# Side-chain edits in a nanobody designed against a FluMu N-terminal domain-containing protein

The target was the Mu-like prophage FluMu N-terminal domain-containing protein.

Target sequence: MHLIYTTRRRGFEPGRQYRNPRFFAGADKAATSVTVEGHHPDVVAAYEAAGIEVEVIGAEEPRPDDAESDERARRAELMDAIEQTTGKRPGANTKTETLEQRMAEIESSSQAEDGQE

Starting nanobody, numbered sequentially along the chain: QVQLQESGGGLVQAGGSLRLSCAASEHIPGLSAMGWFRQAPGKEREFVAAIRWKGGTRYYADSVKGRFTISRDNAKRTQYLQMSSLKPEDTAVYYCAAEVGGPYRYGPGYWDYWGQGTQVTVSS

In silico complex, binder last:
């Protein structure tokens, strides 16, 4: 069974199975493959975890606005700092919260190694 | 040091097909995805396709859906782009890229390794 996750409002083909990712409630394990139209990382992650083949089409770039620009800049700073400390740059889709946690752990470990082991 | 080597570019008639290959010269620690970008003269480099290295999730720009297929061979550290139903607007330099940590973003600034590029020209 092949499922198509989409927010399209028209152009539905007969015989195709469509799902609205806005109401996503978990992977359908009867699926053998899925197509995700647009940016729906929760859907992608769930099907990857289920071991089901995933294809993503037309994922939109983040809209450039002040909030997204600030978020992008902050993420770049965190990734740069982690790379400088560990020698390895985190991936572009690492959550900002994860980047923050990694940096805090690095800072704590550095202090602990200095004199508190 | 890691090098990405593209092959398979060339001149092809509209409606034709080409298969691009890109091999990494050595293991890339933390490799999460490989993919393709393209750049036509006077335009910004744009995302074409990517594949997650472990799970095999494939990502495509809307402009190539149904015509291009990305695949990989992990043992050879190689990705492939099968291009079919080629159009003159597909004419560009195609760049192989590799990402450490995640392939989610389209932007080229999120990709860590790049090849030199291979020219694809589609004539009408």
């Amino acid at each position: 069974m092949h499922l198509i996750y989409t927010t399209r409002r028209r152009g539905f083909e007969p015989g195709r199975q469509y799902r609205n990712p806005r109401f996503f409630a978990g992977a359908d394990k009867a699926a053998t493959s899925v197509t995700v139209e647009g940016h729906h990382p929760d859907v992608v992650a769930a099907y990857e975890a289920a071991g089901i083949e995933v294809e993503v089409i037309g994922a939109e770039e983040p809209r450039p606005d002040d909030a997204e620009s600030d978020e992008r800049a902050r993420r770049a700073e965190l990734m740069d700092a982690i790379e400088q400390t560990t020698g390895k740059r985190p991936g572009a889709n690492t959550k900002t919260e994860t980047l923050e946690q990694r940096m805090a752990e690095i800072e704590s470990s550095s202090q602990a190694e200095d004199g508190q082991e | 040091q890691v090098q990405l080597q593209e092959s398979g570019g060339g001149l092809v008639q509209a409606g034709g097909s080409l298969r691009l290959s890109c091999a990494a010269s050595e293991h890339i620690p933390g490799l999460s995805a490989m993919g393709w970008f393209r750049q036509a003269p006077g335009k910004e480099r744009e995302f074409v396709a990517a594949i997650r290295w472990k799970g095999g999730t494939r990502y495509y720009a809307d402009s190539v859906k149904g015509r291009f297929t990305i695949s990989r061979d992990n043992a050879k550290r190689t990705q492939y782009l099968q291009m079919s139903s080629l159009k003159p607007e597909d004419t560009a330099v195609y760049y192989c890229a590799a990402e450490v940590g995640g392939p989610y973003r389209y932007g080229p600034g999120y990709w860590d390794y790049w090849g030199q590029g291979t020219q694809v020209t589609v004539s009408s």

All structures and binding effects described here were inferred by computation rather than observed in experiments.

## CDR2 and CDR3 at the target surface

Changing binder threonine 57 to lysine and tyrosine 59 to phenylalanine was predicted to make the nanobody far less sticky toward the target. In the parent sequence, these CDR2 residues both made contacts: Thr57 hydrogen-bonded to target Glu48 and packed against target Val54, and Tyr59 rested on target Val56. The variant could not be docked reliably. Lysine may have been too long for the site despite its complementary charge, or the tyrosine hydroxyl may have mattered. The starting design remained the parent.

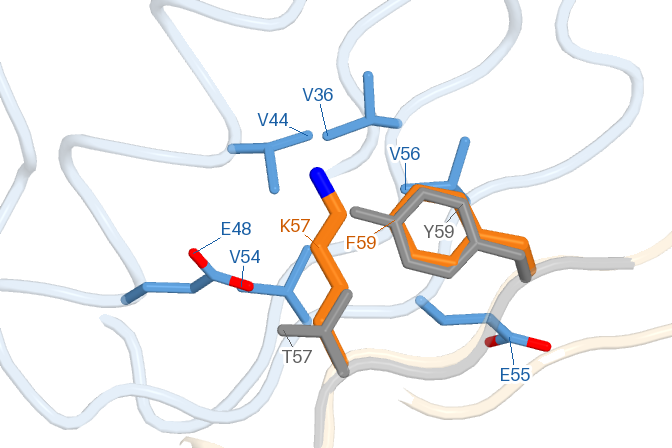
Threonine 57 to lysine and tyrosine 59 to phenylalanine, overlaid on the parent pose near target Glu48, Val54 and Val56, with old side chains gray, new ones orange and target residues blue. Only one of the repeated predictions is pictured each time, with dashes for its possible hydrogen bonds; the description keeps to bonds found in a majority of the models.

Editing proline 103 to threonine and tyrosine 104 to histidine in CDR3 left predicted binding about the same. Binder Pro103 had no persistent contact, and Thr103 only grazed target Arg74. Binder Tyr104 had brushed target Pro41, whereas His104 had no regular partner. The pose moved, but only marginal contacts were exchanged at these positions, and the edits were not kept.

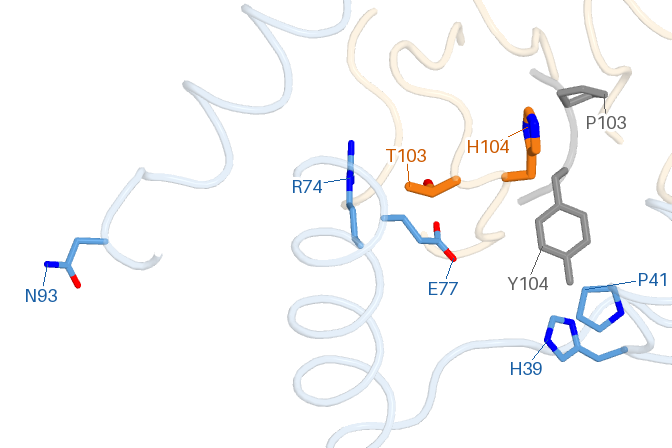
Proline 103 to threonine and tyrosine 104 to histidine, with target Pro41 and Arg74.

The variant with arginine 52 to lysine and tryptophan 111 to tyrosine was expected to associate more readily than the parent sequence. Binder Arg52 in CDR2 had packed against target Glu48 and formed a salt bridge with it, and Lys52 preserved the bridge in a shifted pose. Neither residue at CDR3 position 111 engaged the target consistently. These contacts did not explain the gain, and neither edit could be credited alone. This variant became the parent.

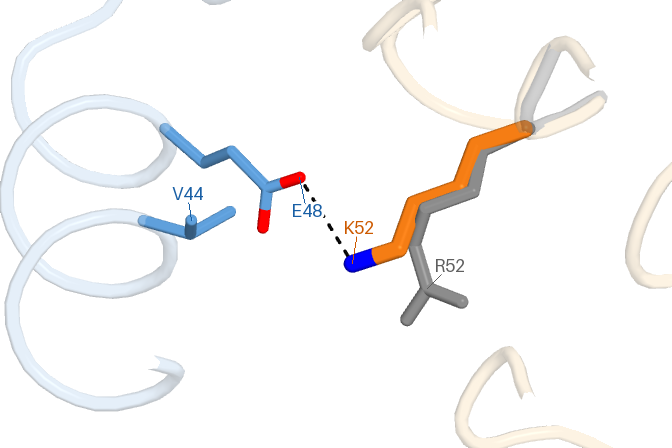
Arginine 52 to lysine beside target Val44 and Glu48, with the old binder overlaid on the new pose.

Tyrosine 59 to serine with tyrosine 106 to alanine rendered the binder far less sticky in the model. Binder Tyr59 had covered target Val56, and Tyr106 in CDR3 had lain against target loop residues Ala59 and Glu60. No dependable pose emerged, plausibly because such small side chains could not replace the packing surface of the aromatic rings. Both edits were discarded.

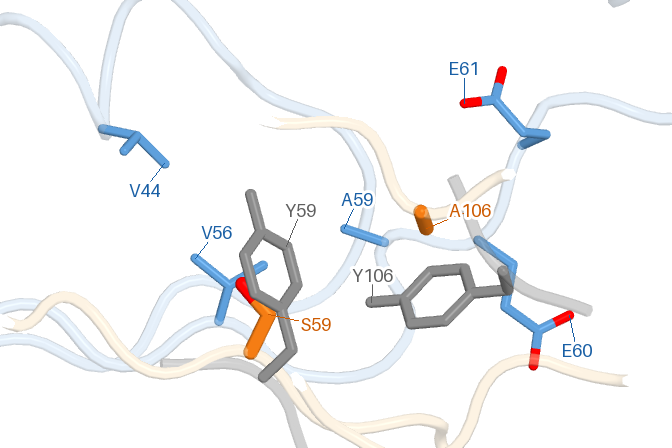
Tyrosine 59 to serine and tyrosine 106 to alanine, with target Val56, Ala59 and Glu60.

## Binder positions 52 and 58, facing the target helix and strand

Lysine 52 to serine with arginine 58 to lysine was predicted to give a poorer binder, and the parent was retained. Binder Ser52, short and neutral, scarcely reached target Glu48. Binder Arg58 in CDR2 had formed a salt bridge with target Glu53 while its backbone hydrogen-bonded to those of target Val54 and Val56. Lys58 kept the backbone pairing but not the bridge, suggesting that positive charge alone did not substitute for arginine's reach and broad guanidinium group.

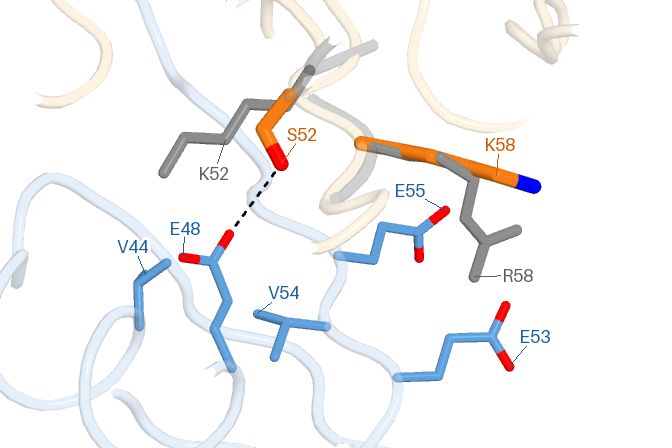
Lysine 52 to serine and arginine 58 to lysine, with target Glu48, Glu53 and Val54.

With arginine 58 to isoleucine and proline 103 to aspartate, the binder was expected to associate much less readily. Its placement on the target became uncertain. Isoleucine could not reproduce the salt bridge to target Glu53, and aspartate at the previously noncontacting position 103 added negative charge near an acidic surface. Either could have contributed, and neither was kept.

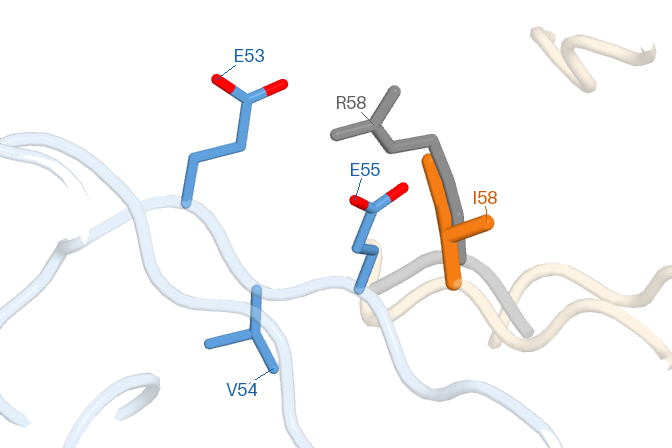
Arginine 58 to isoleucine, overlaid on the parent pose beside target Glu53, Val54 and Glu55.

Lysine 52 to proline with glycine 102 to aspartate made the binder far less sticky by prediction and was rejected. The model settled on no convincing complex. Proline removed the charge that had paired with target Glu48 and may have distorted CDR2. Binder Gly102 had no lasting contact, although replacing it could have restricted the CDR3 backbone.

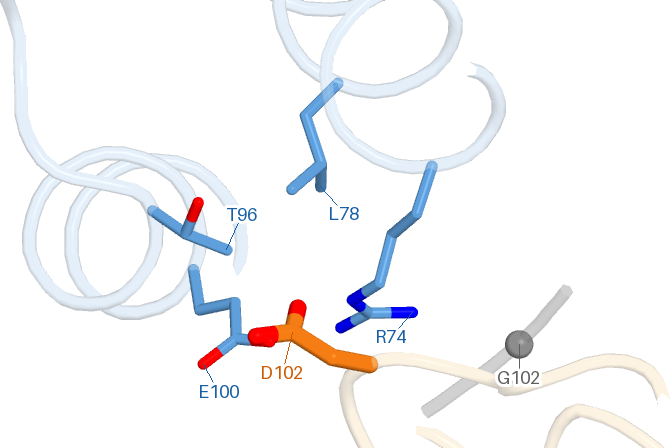
Glycine 102 to aspartate, overlaid on the parent pose, with target Arg74, Leu78 and Glu100.

Relative to the parent sequence, arginine 58 to leucine with proline 103 to alanine yielded a poorer predicted binder. In a shifted pose, binder Leu58 maintained the backbone hydrogen bonds and packed against target Glu55, while position 103 stayed out of regular contact. The new packing apparently did not compensate for losing the salt bridge to target Glu53. The parent was unchanged.

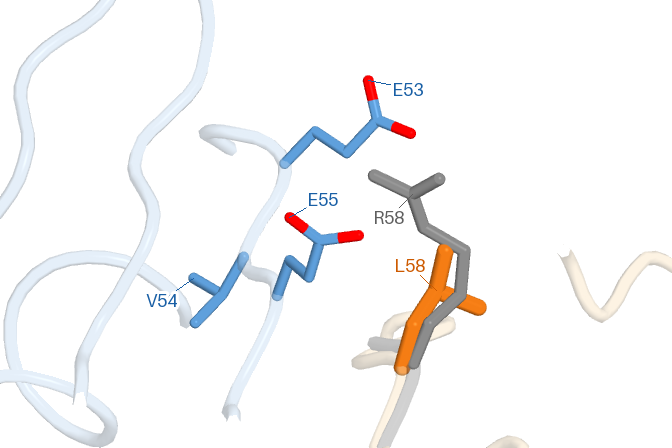
Arginine 58 to leucine beside target Glu53 and Glu55, with the old binder overlaid on the new pose.

The variant combining lysine 52 to glycine and arginine 58 to lysine was computed to associate less readily and was set aside. Binder Gly52 had no side chain to offer target Glu48, and Lys58 again retained only backbone pairing with target Val54 and Val56. The pose also moved. As in the serine variant, the lost salt bridges were a likely cause, though their contributions could not be separated.

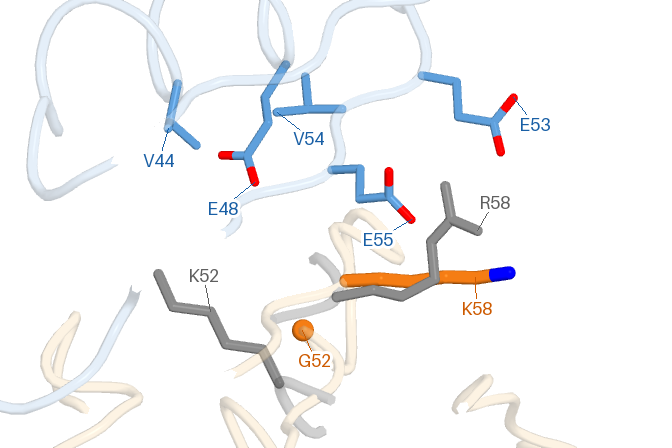
Lysine 52 to glycine and arginine 58 to lysine, with target Glu48, Glu53 and Val54.

Arginine 58 to histidine with tyrosine 106 to leucine lowered predicted stickiness, so the parent stood. Binder Leu106 still packed against target Ala59 and Glu60, as tyrosine had. His58 preserved the backbone bonds but, being shorter and mostly neutral, made no salt bridge to target Glu53. That was the clearest change in contacts, although a cost from leucine could not be excluded.

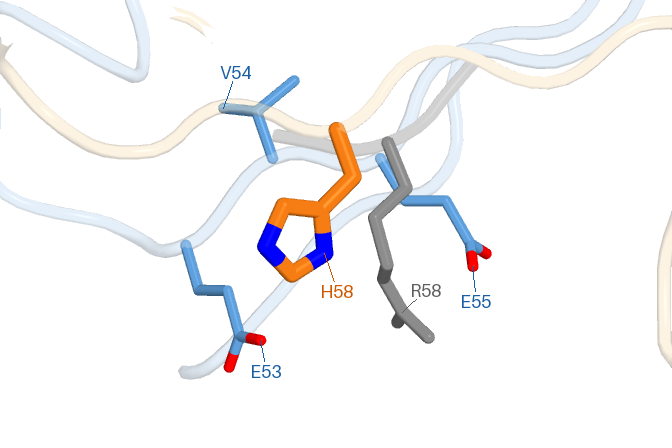
Arginine 58 to histidine, with target Glu53, Val54 and Glu55.

Glycine 30 to valine, arginine 58 to tyrosine and tyrosine 59 to valine were together predicted to leave a far poorer binder. Binder Gly30 in CDR1 had made no sustained contact, but the other edits removed the charge facing target Glu53 and the ring on target Val56. Disturbing these adjacent CDR2 residues may explain why no trustworthy pose was found. None of the edits was retained.

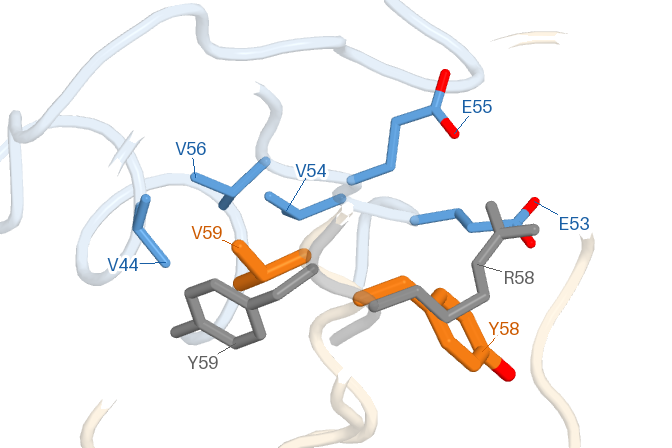
Arginine 58 to tyrosine and tyrosine 59 to valine, overlaid on the parent pose near target Glu53 and Val56.

## CDR3 at the target loops, and the adjoining CDR2 strand

With arginine 105 to proline and aspartate 112 to asparagine, the binder was expected to associate more readily. Neither CDR3 position held a steady contact in the parent or the variant. However, binder Tyr104 gained packing against target His39 and Glu61, and Tyr106 gained a hydrogen bond to His39. The effect thus appeared indirect: proline may have constrained the loop in a shape that presented the flanking tyrosines, though its role was not isolated. Both edits were carried forward.

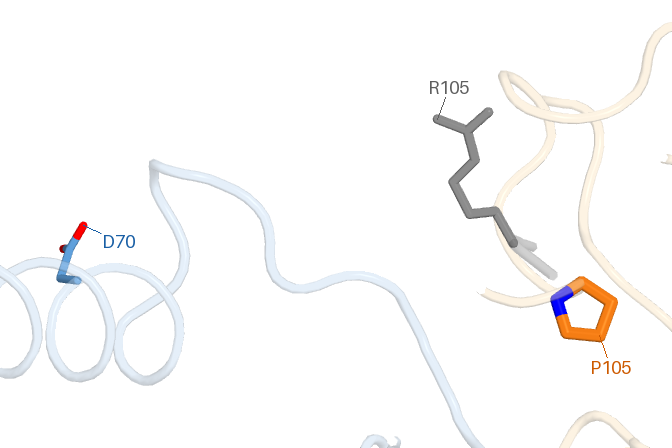
Arginine 105 to proline, with target Asp70.

Serine 32 to asparagine, glycine 101 to aspartate and glycine 107 to threonine together made the binder stickier in the prediction. Binder positions 32 in CDR1 and 101 in CDR3 remained without stable target contacts. Gly107 had only skimmed target Glu61, whereas Thr107 hydrogen-bonded to it, a pairing well suited to a hydroxyl and a carboxylate. Binder Tyr104 also gained packing on target Pro41, while Lys52 lost packing on target Glu48 but kept its salt bridge. The new CDR3 contacts plausibly accounted for the gain, and this variant became the parent.

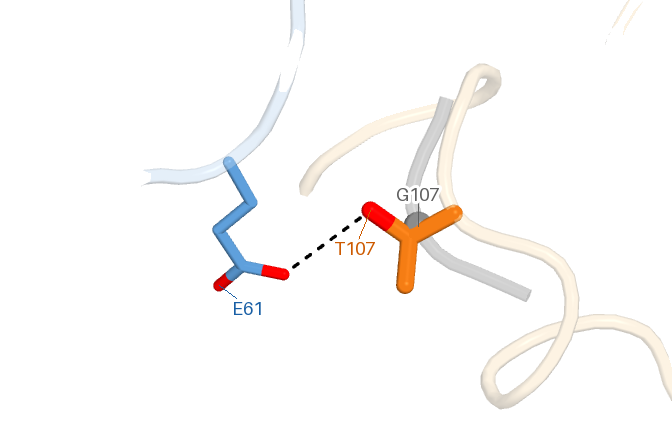
Glycine 107 to threonine, with target Glu61.

Tyrosine 59 to methionine, tyrosine 104 to isoleucine and tyrosine 106 to proline gave a far poorer predicted binder and were dropped. In the parent sequence, Tyr59 packed on target Val56, Tyr104 on target His39, Pro41 and Glu61, and Tyr106 on target His39, Ala59 and Glu60. The variant had no well-defined pose. Nonpolar character alone apparently could not replace this set of flat rings and the Tyr106 hydrogen bond to His39.

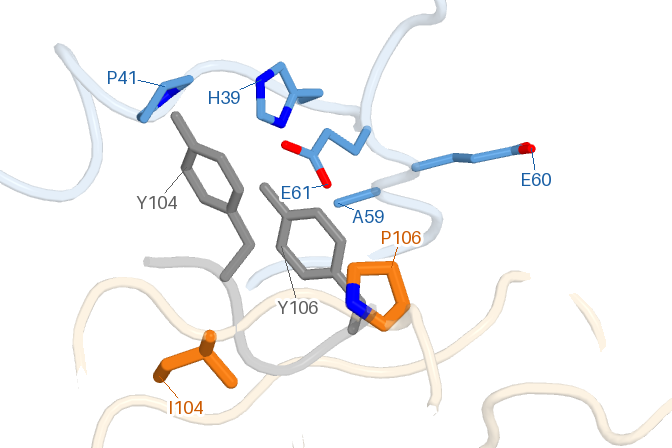
Tyrosine 104 to isoleucine and tyrosine 106 to proline, overlaid on the parent pose near target His39, Pro41 and Glu61.

The variant with tyrosine 59 to lysine and tyrosine 106 to valine was modelled to associate much less readily and was not adopted. It could not be positioned with confidence. Lysine put a charge where a ring had met nonpolar target Val56, and valine lacked both the reach of binder Tyr106 and a hydroxyl for target His39. Either mismatch could have weakened the modelled interface.

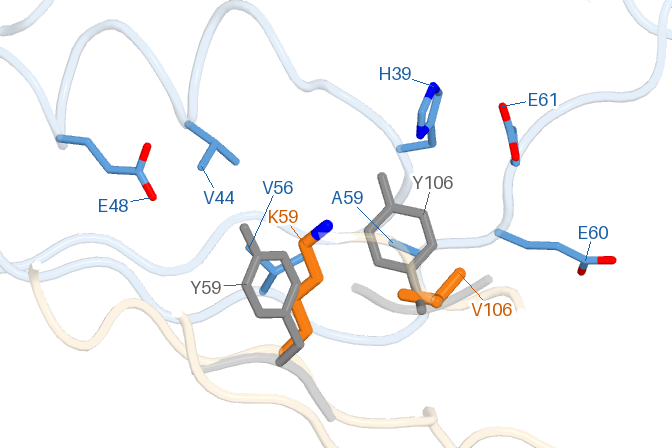
Tyrosine 59 to lysine and tyrosine 106 to valine, overlaid on the parent pose near target His39, Val56 and Glu60.

Arginine 58 to glutamate with tyrosine 110 to tryptophan sharply reduced predicted stickiness, and the parent was kept. No credible pose remained. The charge reversal would be expected to turn attraction to target Glu53 into repulsion. Binder Tyr110 in CDR3 had both packed against and hydrogen-bonded to target Glu61, an arrangement that the larger tryptophan may not have reproduced.

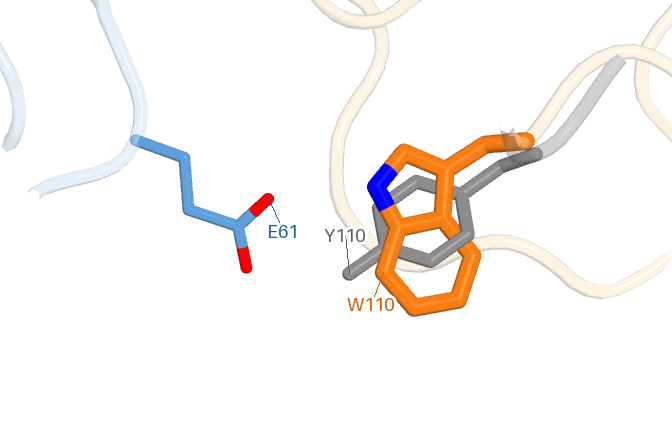
Tyrosine 110 to tryptophan, overlaid on the parent pose beside target Glu61.

Tyrosine 106 to leucine, threonine 107 to serine and tyrosine 110 to phenylalanine were predicted to leave a much poorer binder. Binder Leu106 still packed on target Ala59 and Glu60 but lost His39, and neither Ser107 nor Phe110 held target Glu61. Elsewhere, binder Phe47 and Asp62 gained contacts with target Glu60, and Tyr104 hydrogen-bonded to the backbone of target Ala59. Packing was lost between binder Tyr60 and target Ile57, and between binder Tyr104 and target Pro41. The rearrangement seemingly failed to offset the missing CDR3 hydrogen bonds, and the edits were rejected.

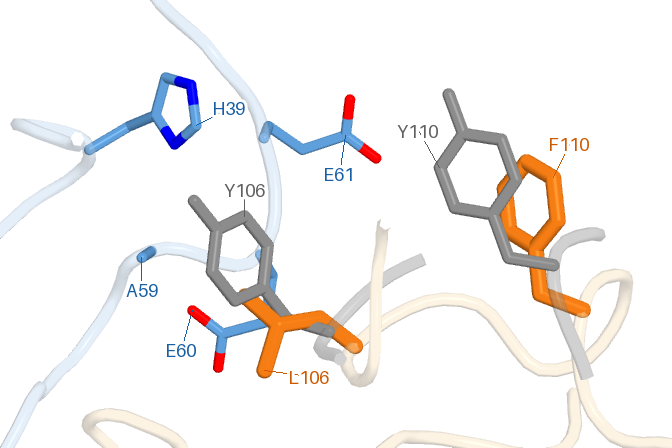
Tyrosine 106 to leucine and tyrosine 110 to phenylalanine, with target His39, Ala59, Glu60 and Glu61.

With threonine 57 to serine and tyrosine 110 to arginine, the binder was expected to associate far less readily. Binder Ser57 kept the hydrogen bond to target Glu48 and packed against it, but no longer packed on target Val54. Arg110 formed a salt bridge with target Glu61 in place of tyrosine's hydrogen bond and packing. Losing the methyl group and the ring may have outweighed the new charge pair, although the contacts did not fully explain so large a decline. The parent was retained.

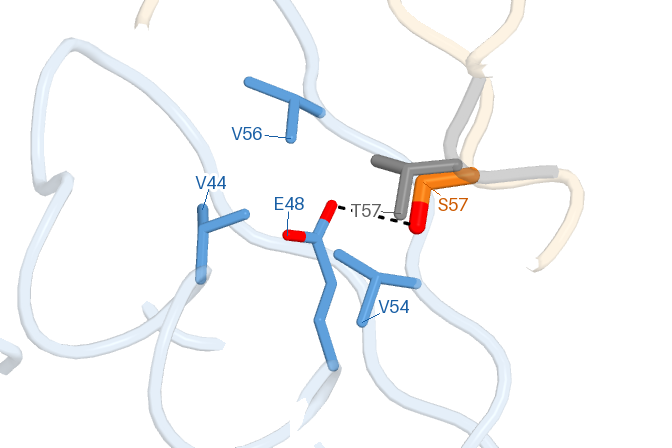
Threonine 57 to serine, with target Val44, Glu48 and Val54.

## The complete interface

The best design carried serine 32 to asparagine, arginine 52 to lysine, glycine 101 to aspartate, arginine 105 to proline, glycine 107 to threonine, tryptophan 111 to tyrosine and aspartate 112 to asparagine. It was predicted to bind far better than the starting nanobody, with a confidently modelled interface.

Final sequence: QVQLQESGGGLVQAGGSLRLSCAASEHIPGLNAMGWFRQAPGKEREFVAAIKWKGGTRYYADSVKGRFTISRDNAKRTQYLQMSSLKPEDTAVYYCAAEVDGPYPYTPGYYNYWGQGTQVTVSS

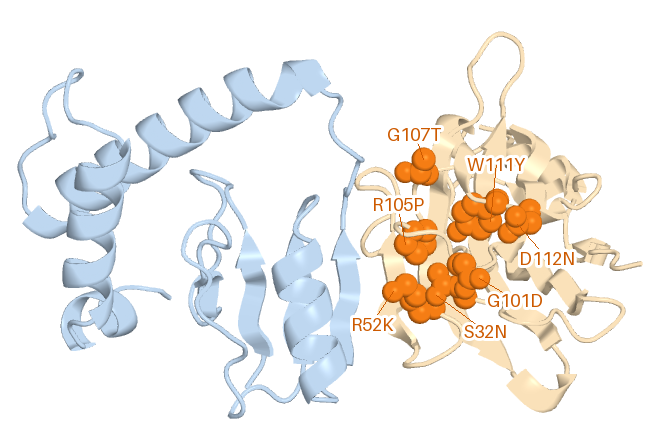
The whole final complex, with the target pale blue, the binder pale orange and side chains that differ from the start shown as orange spheres.

## What this target wanted from a binder

The predictions favored backbone pairing of binder Arg58 and Tyr60 with target Val54, Val56 and Gly58, supported by positive side chains: lysine at binder position 52 for target Glu48 and arginine at 58 for target Glu53. Threonine at 57 offered both a hydroxyl for target Glu48 and packing on target Val54, while tyrosine at 59 covered target Val56. Framework Tyr60 and Lys65, which were never edited, packed on target Ile57. Lys65 also formed a salt bridge with target Glu37, despite lying near the like-charged target Arg8.

In CDR3, the predictions favored tyrosines at 104 and 106 against target His39, Pro41 and the Ala59 to Glu61 loop, with Pro105 between them. Threonine at 107 and tyrosine at 110 supplied hydrogen bonds to target Glu61.

The changes to avoid were loss of the positive charge at binder position 52 and replacement of Thr57, Arg58, Tyr59, Tyr106 or Tyr110, even with similar residues. Every variant with such a change was predicted to bind worse, although all carried multiple edits, so the individual preferences remained inferences.